The target was a PaaI family thioesterase from Actinacidiphila oryziradicis.

Target sequence: MSFDLISVTAGSAVFELTPDEYHYNPIGSVHGGVYATLLDSAAGCAVHSLLPAGVRYTSLDLTVKFLRPVTTDTGQLLSTGTVTHLGKRTALTEAKLTDKDGRLLATAISSCLIIRD

Starting minibinder sequence: SKLTIRISSDNLMAAMEIALDKIRRFQEVAGDEEKIREVMEDFRREMERFARNNPVTWELEYEP

A model of the two together, with the target as the first chain:
């Protein structure tokens, strides 16, 4: 899945995607997997923006609340991930998927394992 | 203060690694305008080098 744009700042990231019929499930709206990928990518990038060079992370979980269906009529999607807690070994994040007008389409929470070698 | 980096590329993950390195360095030098300028110049230089082989667009926004 190819994103249109990534914006990153310390502790937060935004991933943008314009939905296309390629993203559809057979019923005619964007597949839930696309929502999850957008939310997880933004959450993970937000965590990564706060980690020293060479420190890795991996997602442990992602809990998604799907609030509205998405079609090509929705237009550009924005997934915003924000770190809510950064510890030595774990991080917690929130992510929100919105349209260009700020309407909420889905939310997520996630935890990540910080891998220090 | 705040530094935001926006990027779009066919090789997005590699471009993102450059951006993340500069966001981390910005955090290390927060409050020092000379060093912040160096971080931004280093980003532009690395992105120009990256662009030689990878289609990319970028924007760098600094809010003092």
């Amino acid at each position: 899945m190819s994103f249109d744009l990534i914006s990153v700042t310390a502790g937060s990231a935004v991933f943008e995607l314009t939905p296309d019929e390629y993203h559809y499930n057979p019923i005619g709206s964007v597949h839930g997997g696309v929502y999850a990928t957008l939310l997880d990518s933004a959450a993970g990038c937000a965590v990564h923006s706060l980690l020293p060079a060479g420190v890795r992370y991996t997602s442990l979980d992602l809990t998604v609340k799907f609030l509205r269906p998405v079609t090509t009529d929705t237009g550009q999607l924005l997934s915003t991930g924000t770190v809510t807690h950064l510890g030595k070994r774990t991080a917690l994040t929130e992510a929100k998927l919105t349209d260009k007008d700020g309407r909420l389409l889905a939310t997520a929470i996630s935890s990540c394992l910080i891998i220090r070698d | 203060s705040k530094l935001t980096i926006r990027i779009s590329s066919d090789n997005l993950m590699a471009a993102m690694e450059i951006a993340l390195d500069k966001i981390r360095r910005f955090q290390e030098v927060a409050g020092d305008e000379e060093k912040i300028r160096e971080v931004m110049e280093d980003f532009r230089r690395e992105m120009e080098r990256f662009a030689r082989n990878n289609p990319v667009t970028w924007e760098l926004e600094y809010e003092p």

All structures and binding effects described here were computed by a predictive model, not measured in a laboratory.

## Variant 1

Mutating binder Arg6 to Gln and Leu20 to Val was predicted to weaken binding greatly. Arg6, on the binder's first strand, had packed against target Leu5 and Ser7, while Leu20, on its first helix, had rested on target His48 and Ser49. The shorter replacements may have fallen short of these surfaces, but the variant could not be placed confidently.

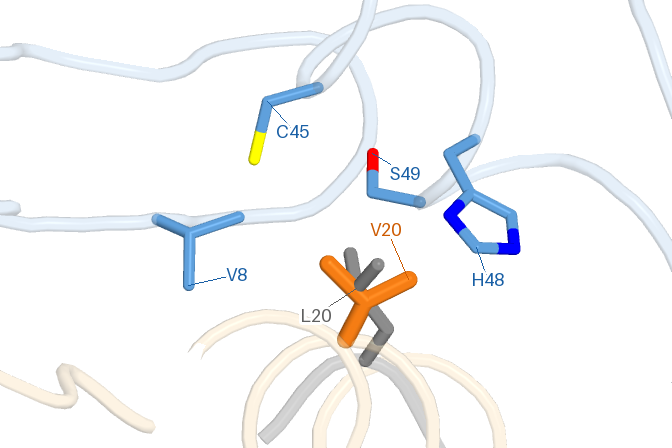
Leu20 to Val near target Val8, Cys45, His48 and Ser49, with the old side chain gray, the new one orange and target residues blue. Only one of the repeated predictions is pictured each time, with dashes for its possible hydrogen bonds; the text counts only contacts that most of the models share.

## Variant 2

Ile7 to Glu, combined with Leu20 to Val, was computed to be highly unfavorable. Binder Ile7 had formed a backbone hydrogen bond with target Ile6, and no reliable pose remained. Glutamate suits a strand less well than isoleucine, although the recurring Val20 could also have been responsible.

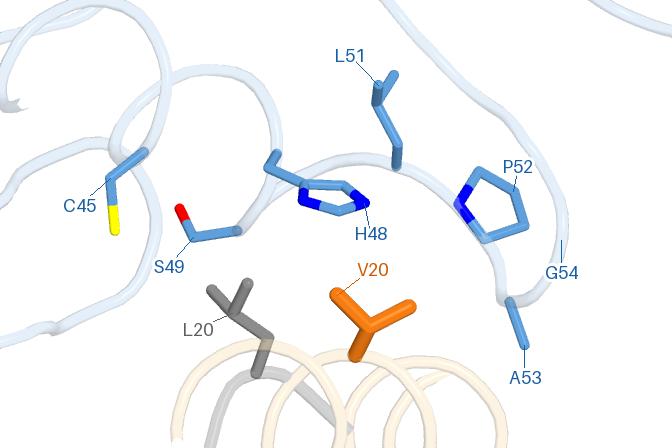
Leu20 to Val, overlaid on the parent pose, near target Cys45, His48, Ser49 and Leu51.

## Variant 3

Ile7 to Val alone was predicted to boost binding greatly, and this variant became the parent sequence. The backbone hydrogen bond to target Ile6 persisted, so the residue's contacts did not explain the gain. Valine may have preserved the strand's shape while fitting more easily within the binder.

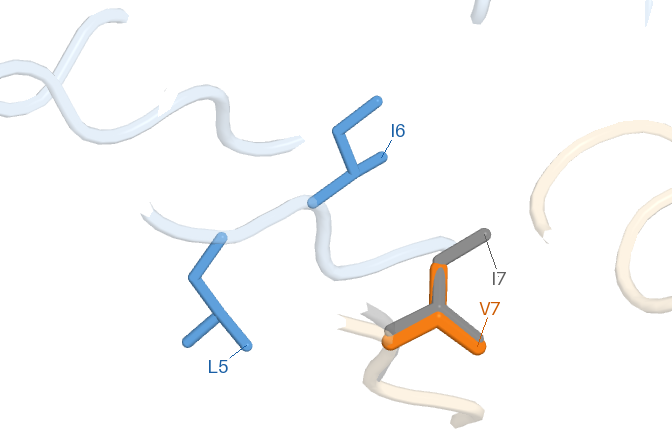
Ile7 to Val beside target Leu5 and Ile6.

## Variant 4

The predicted effect of Met16 to Leu with Leu20 to Ala was strongly negative. On the binder helix, Met16 had packed against target Ile6 and Cys45, and Leu20 against His48 and Ser49. The new pose was uncertain, but shortening both side chains plausibly left this patch underfilled.

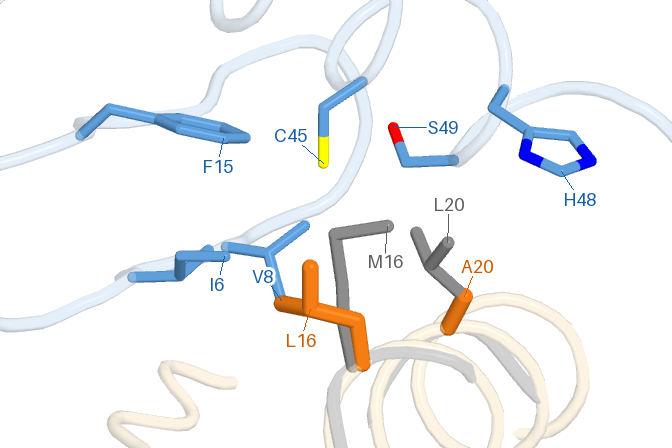
Met16 to Leu and Leu20 to Ala, overlaid on the parent pose, near target Ile6, Cys45, His48 and Ser49.

## Variant 5

Thr4 to Leu with Arg24 to Ala was far inferior by the score. Binder Thr4 had only grazed target Val8 and Thr9. Arg24, on the helix, had hydrogen-bonded to the backbone of target His48 and Leu51 and packed on Pro52. Alanine cannot supply such side-chain bonds, though without a dependable pose neither mutation could be singled out.

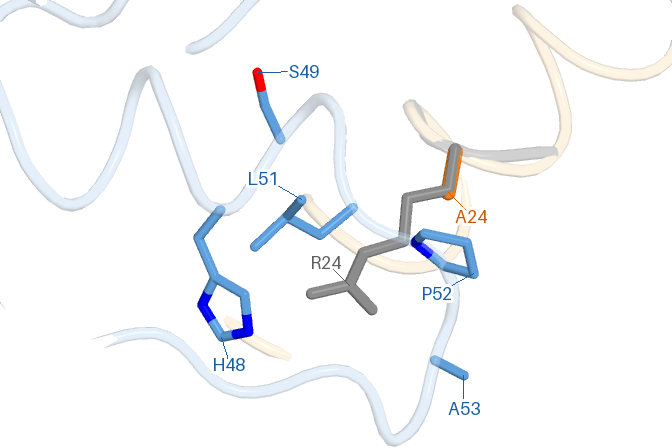
Arg24 to Ala, overlaid on the parent pose, near target His48, Leu51 and Pro52.

## Variant 6

Val7 to Trp and Ile23 to Met were together predicted to diminish binding sharply. Trp7 kept the backbone bond to target Ile6 and added packing on Ile6 and Val8, while Met23, like the isoleucine, lay against target Val8, Thr9 and Ala10.

Elsewhere, binder Met16 traded target Ile6 and Cys45 for Phe15. Arg24 reached target Ala53 but lost its bond to the His48 backbone, and Gln27 gained a bond to the target's Ser49 backbone. The bulky indole may have displaced the helix, offsetting the added packing.

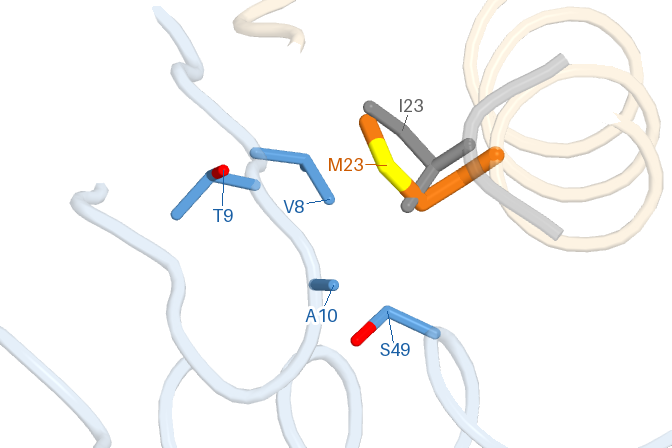
Ile23 to Met near target Val8, Thr9, Ala10 and Ser49.

## Variant 7

Arg6 to Gln with Gln27 to His was computed to be very unfavorable. In the parent sequence, Arg6 had packed on target Ser7 and the helical Gln27 on target Ala10. The model found no convincing arrangement, leaving open whether the shorter strand residue or the stiffer histidine mattered more.

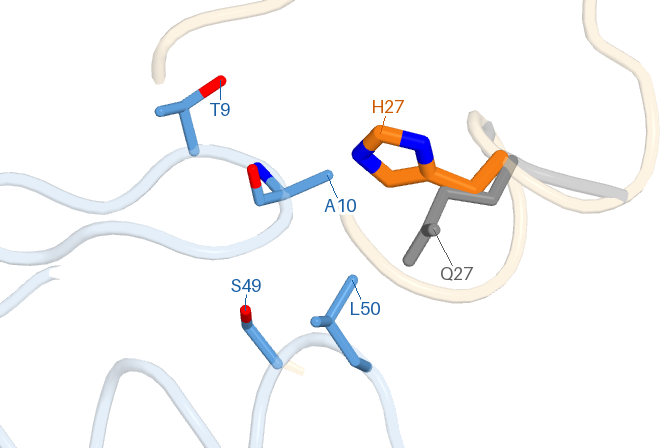
Gln27 to His, overlaid on the parent pose, near target Ala10, Ser49 and Leu50.

## Variant 8

For Leu12 to Phe with Arg24 to Ile, the predicted effect was markedly negative, and the pose was unresolved. Binder Leu12, in the first helix, had packed against target Phe3 and Ile6, where a ring might have been too large. Isoleucine also lacked the donors with which Arg24 had bonded to target His48 and Leu51.

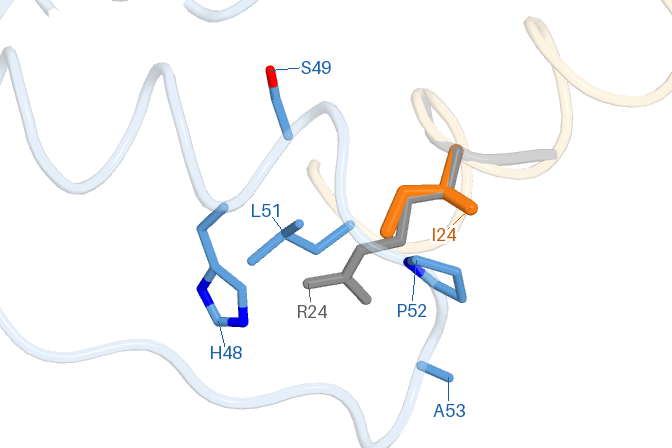
Arg24 to Ile, overlaid on the parent pose, near target His48, Leu51 and Pro52.

## Variant 9

Thr4 to Tyr and Met16 to Phe were predicted to weaken binding substantially. Rigid rings replaced a threonine that skimmed target Val8 and Thr9 and a flexible methionine that lay on target Ile6 and Cys45. Crowding was possible, but the placement was too doubtful to show it.

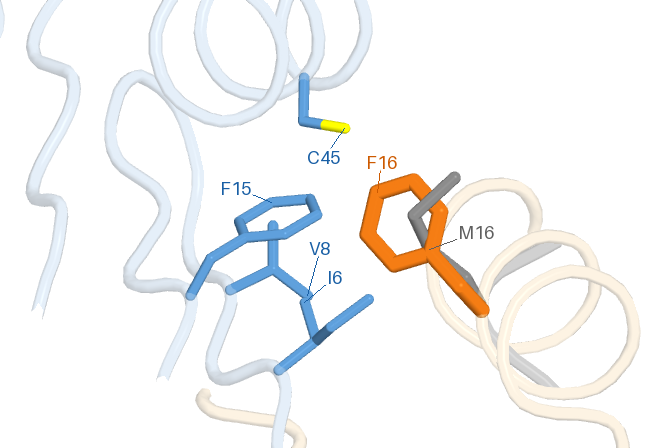
Met16 to Phe near target Ile6, Val8, Phe15 and Cys45.

## Variant 10

Arg24 to Gln with Ala30 to Glu was computed to be favorable, and both mutations entered the parent sequence. Gln24 retained the hydrogen bonds to the backbone of target His48 and Leu51, gave up a further bond to His48, and packed on Leu51 instead of Pro52. A neutral amide therefore seemed sufficient here.

Binder position 30, in a loop, made no stable target contact before or after. Binder Leu20 took over target Cys45 from Met16, and Gln27 gained a bond to the target's Ser49 backbone. Neither mutation's share of the improvement was isolated.

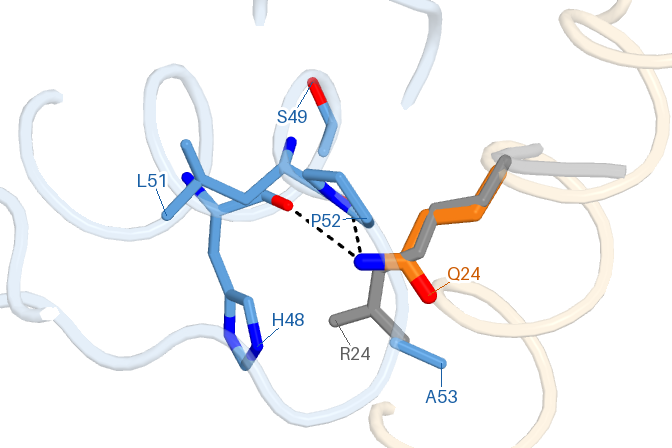
Arg24 to Gln near target His48, Leu51 and Pro52.

## Variant 11

Ile5 to Met, together with reverting Val7 to Ile, was much inferior by the score and gave no trustworthy pose. These binder residues had paired through their backbones with target Val8 and Ile6, respectively. The reversion undid an earlier gain, and methionine may have supported the strand less well than isoleucine.

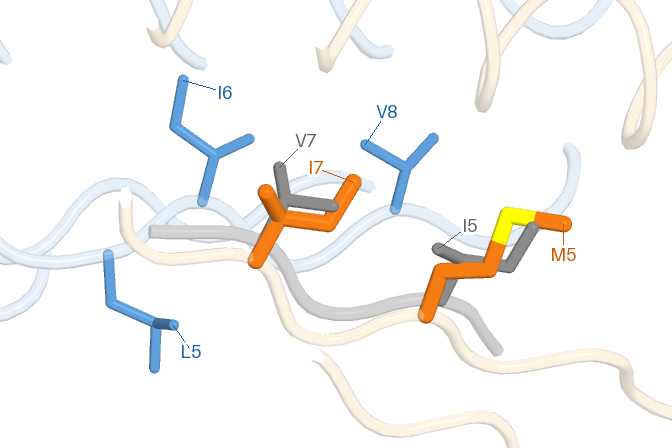
Ile5 to Met and Val7 to Ile, overlaid on the parent pose, beside target Leu5, Ile6 and Val8.

## Variant 12

Met16 to Arg with Leu20 to Gln was predicted to diminish binding severely. Binder Met16 had covered target Ile6, and Leu20 had covered Cys45, His48 and Ser49. No clear pose emerged, but burying a charge and an amide against this patch would probably have been costly.

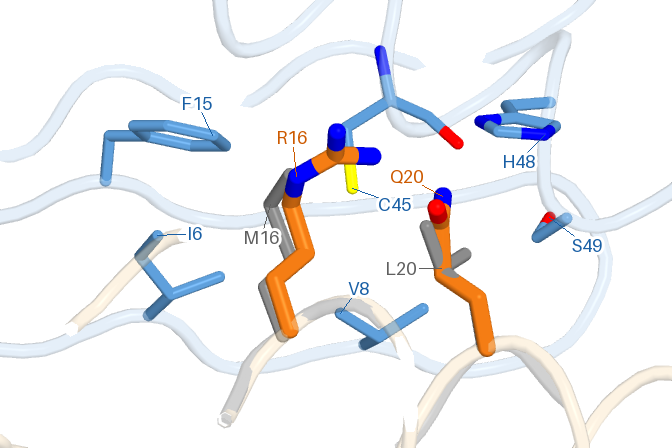
Met16 to Arg and Leu20 to Gln, overlaid on the parent pose, near target Ile6, Cys45, His48 and Ser49.

## Variant 13

Met16 to Phe with Gln24 to Glu had a large negative predicted effect, with no secure placement. Charged glutamate cannot donate hydrogen bonds as Gln24 apparently had to the backbone carbonyls of target His48 and Leu51. The ring replacing Met16 beside target Ile6 could also have contributed.

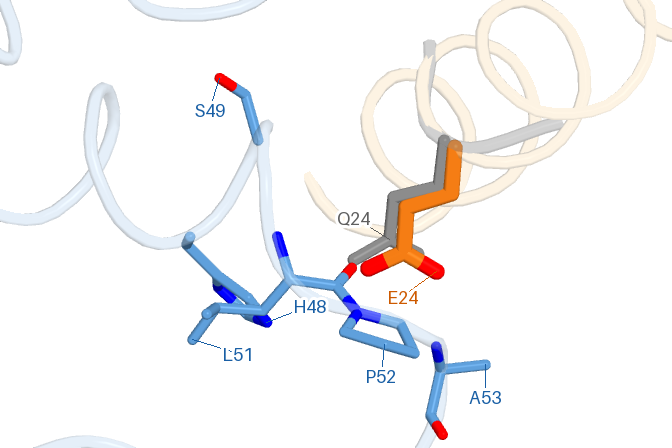
Gln24 to Glu, overlaid on the parent pose, near target His48, Leu51 and Pro52.

## Variant 14

Leu12 to Phe and Gln24 to Ile were computed to be strongly unfavorable, again leaving the pose undefined. As in variant 8, the pair added bulk where the binder had met target Phe3 and Ile6 and removed the polar group that had engaged His48 and Leu51.

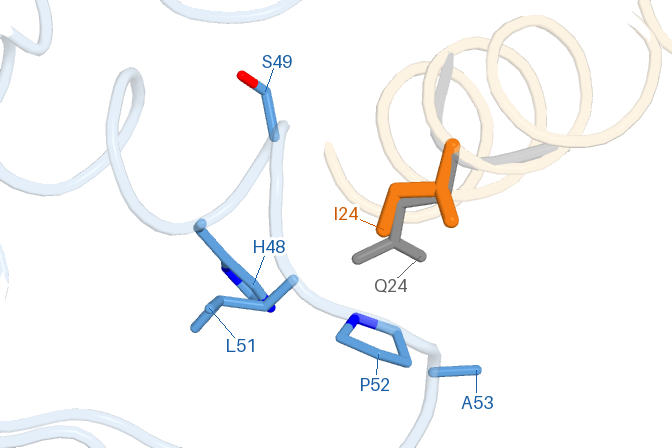
Gln24 to Ile, overlaid on the parent pose, near target His48, Leu51 and Pro52.

## Variant 15

Thr4 to Ile alone was predicted to weaken binding drastically. The threonine's faint contact with target Val8 and Thr9 did not explain why the model could no longer place the binder reliably. Since the Leu4 and Tyr4 variants had also fared poorly, a small polar residue may have suited this strand position.

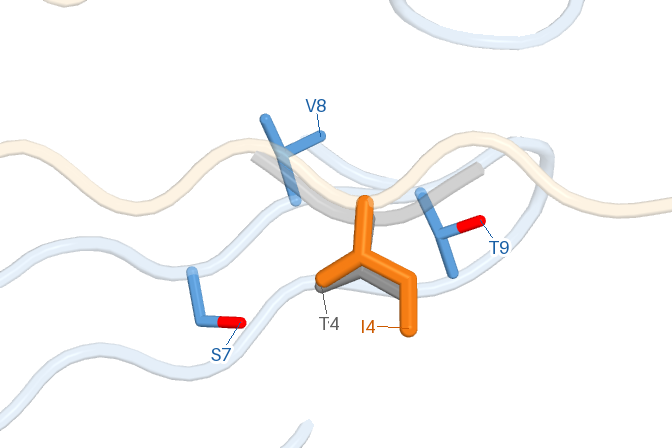
Thr4 to Ile beside target Ser7, Val8 and Thr9.

## Variant 16

Leu12 to Glu with Gln27 to Val was far inferior by the score, and its pose was unreliable. Glutamate brought charge to a position that had faced the target's nonpolar Phe3 and Ile6. Binder Gln27 had packed on target Ala10 and Leu50 and hydrogen-bonded to the Ser49 backbone, a bond valine's side chain cannot make.

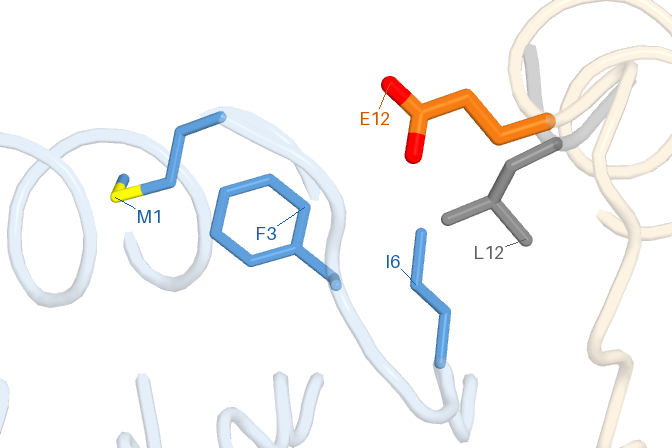
Leu12 to Glu, overlaid on the parent pose, near target Met1, Phe3 and Ile6.

## Variant 17

Leu3 to Ile was predicted to diminish binding greatly, with no credible pose remaining. Binder Leu3 had hydrogen-bonded to target Thr9 through its backbone, which isoleucine could also do, so this contact offered no explanation. Branching closer to the backbone may have disturbed local packing.

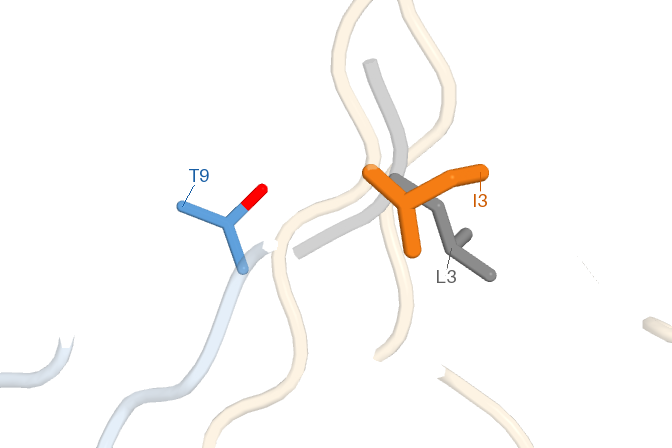
Leu3 to Ile, overlaid on the parent pose, beside target Thr9.

## Variant 18

Leu12 to Pro with Glu17 to Met was predicted to strengthen binding, and both were carried into the parent sequence. Pro12 kept contact with target Phe3 but not Ile6. Met17 packed on target His48, whereas the glutamate had made no lasting contact.

Binder Met16 regained target Cys45, and Arg6 replaced Ser8 in packing on target Leu5. Proline may have suited the beginning of the helix and methionine may have extended its nonpolar face, but neither was tested alone.

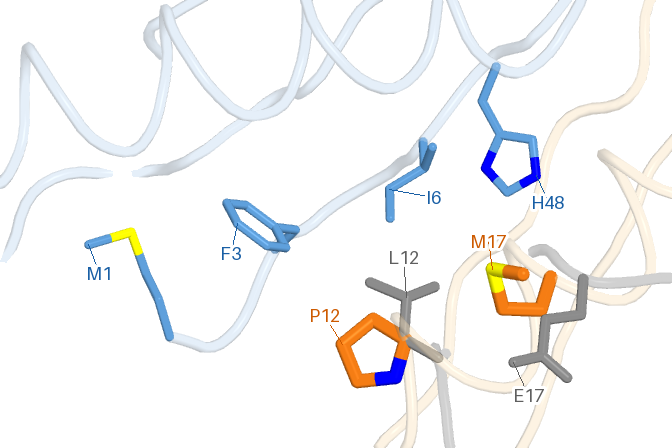
Leu12 to Pro and Glu17 to Met near target Phe3, Ile6 and His48.

## Variant 19

The predicted effect of Gln24 to Leu was strongly negative, and the pose became uncertain. Leucine is similar in size but could not reproduce the amide's bonds to the backbone of target His48 and Leu51. This single mutation supported the inference that binder position 24 needed a hydrogen-bond donor.

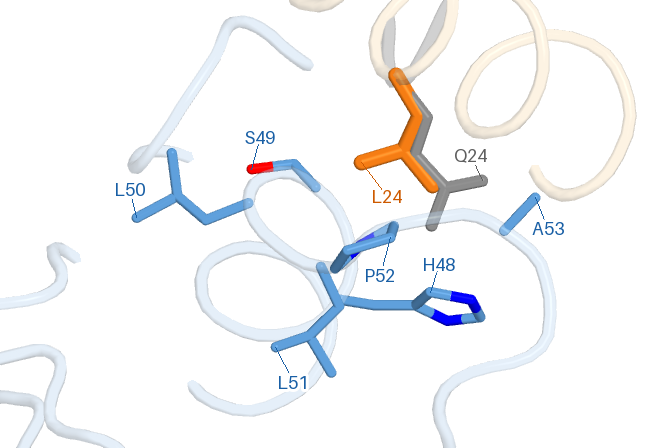
Gln24 to Leu, overlaid on the parent pose, near target His48, Leu51 and Pro52.

## What the predictions favored

The best design was variant 18, which carried Val7, Pro12, Met17, Gln24 and Glu30. It had a confidently modelled interface and was far superior to the starting design by the score.

Final sequence: SKLTIRVSSDNPMAAMMIALDKIQRFQEVEGDEEKIREVMEDFRREMERFARNNPVTWELEYEP

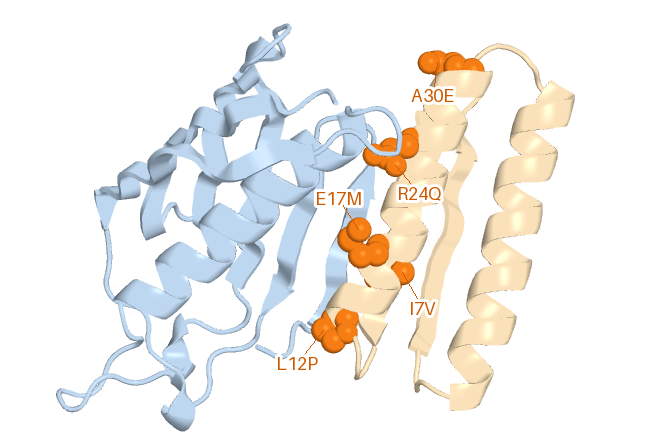
The final complex, with the target pale blue, the binder pale orange and side chains that differ from the start as orange spheres.

The predictions favored a binder strand running along target Asp4 to Thr9, held by hydrogen bonds from binder Leu3, Ile5, Val7 and Ser8. Compact valine was preferred at position 7. Leu3 and Thr4 were best left unchanged, since even conservative mutations there were costly.

On the binder helix, the favored design placed nonpolar side chains against the target: Pro12 on Phe3, Met16 on Ile6, Phe15 and Cys45, Met17 on His48, Leu20 on Cys45, His48 and Ser49, and Ile23 on Val8 to Ala10. Beyond these, Gln24 and Gln27 supplied hydrogen bonds to the target backbone at His48, Ser49 and Leu51.

The predictions argued against losing the donor at binder position 24. More tentatively, because the mutations came in pairs, they disfavored aromatic or charged residues at positions 7, 12 and 16, and smaller or polar residues at position 20.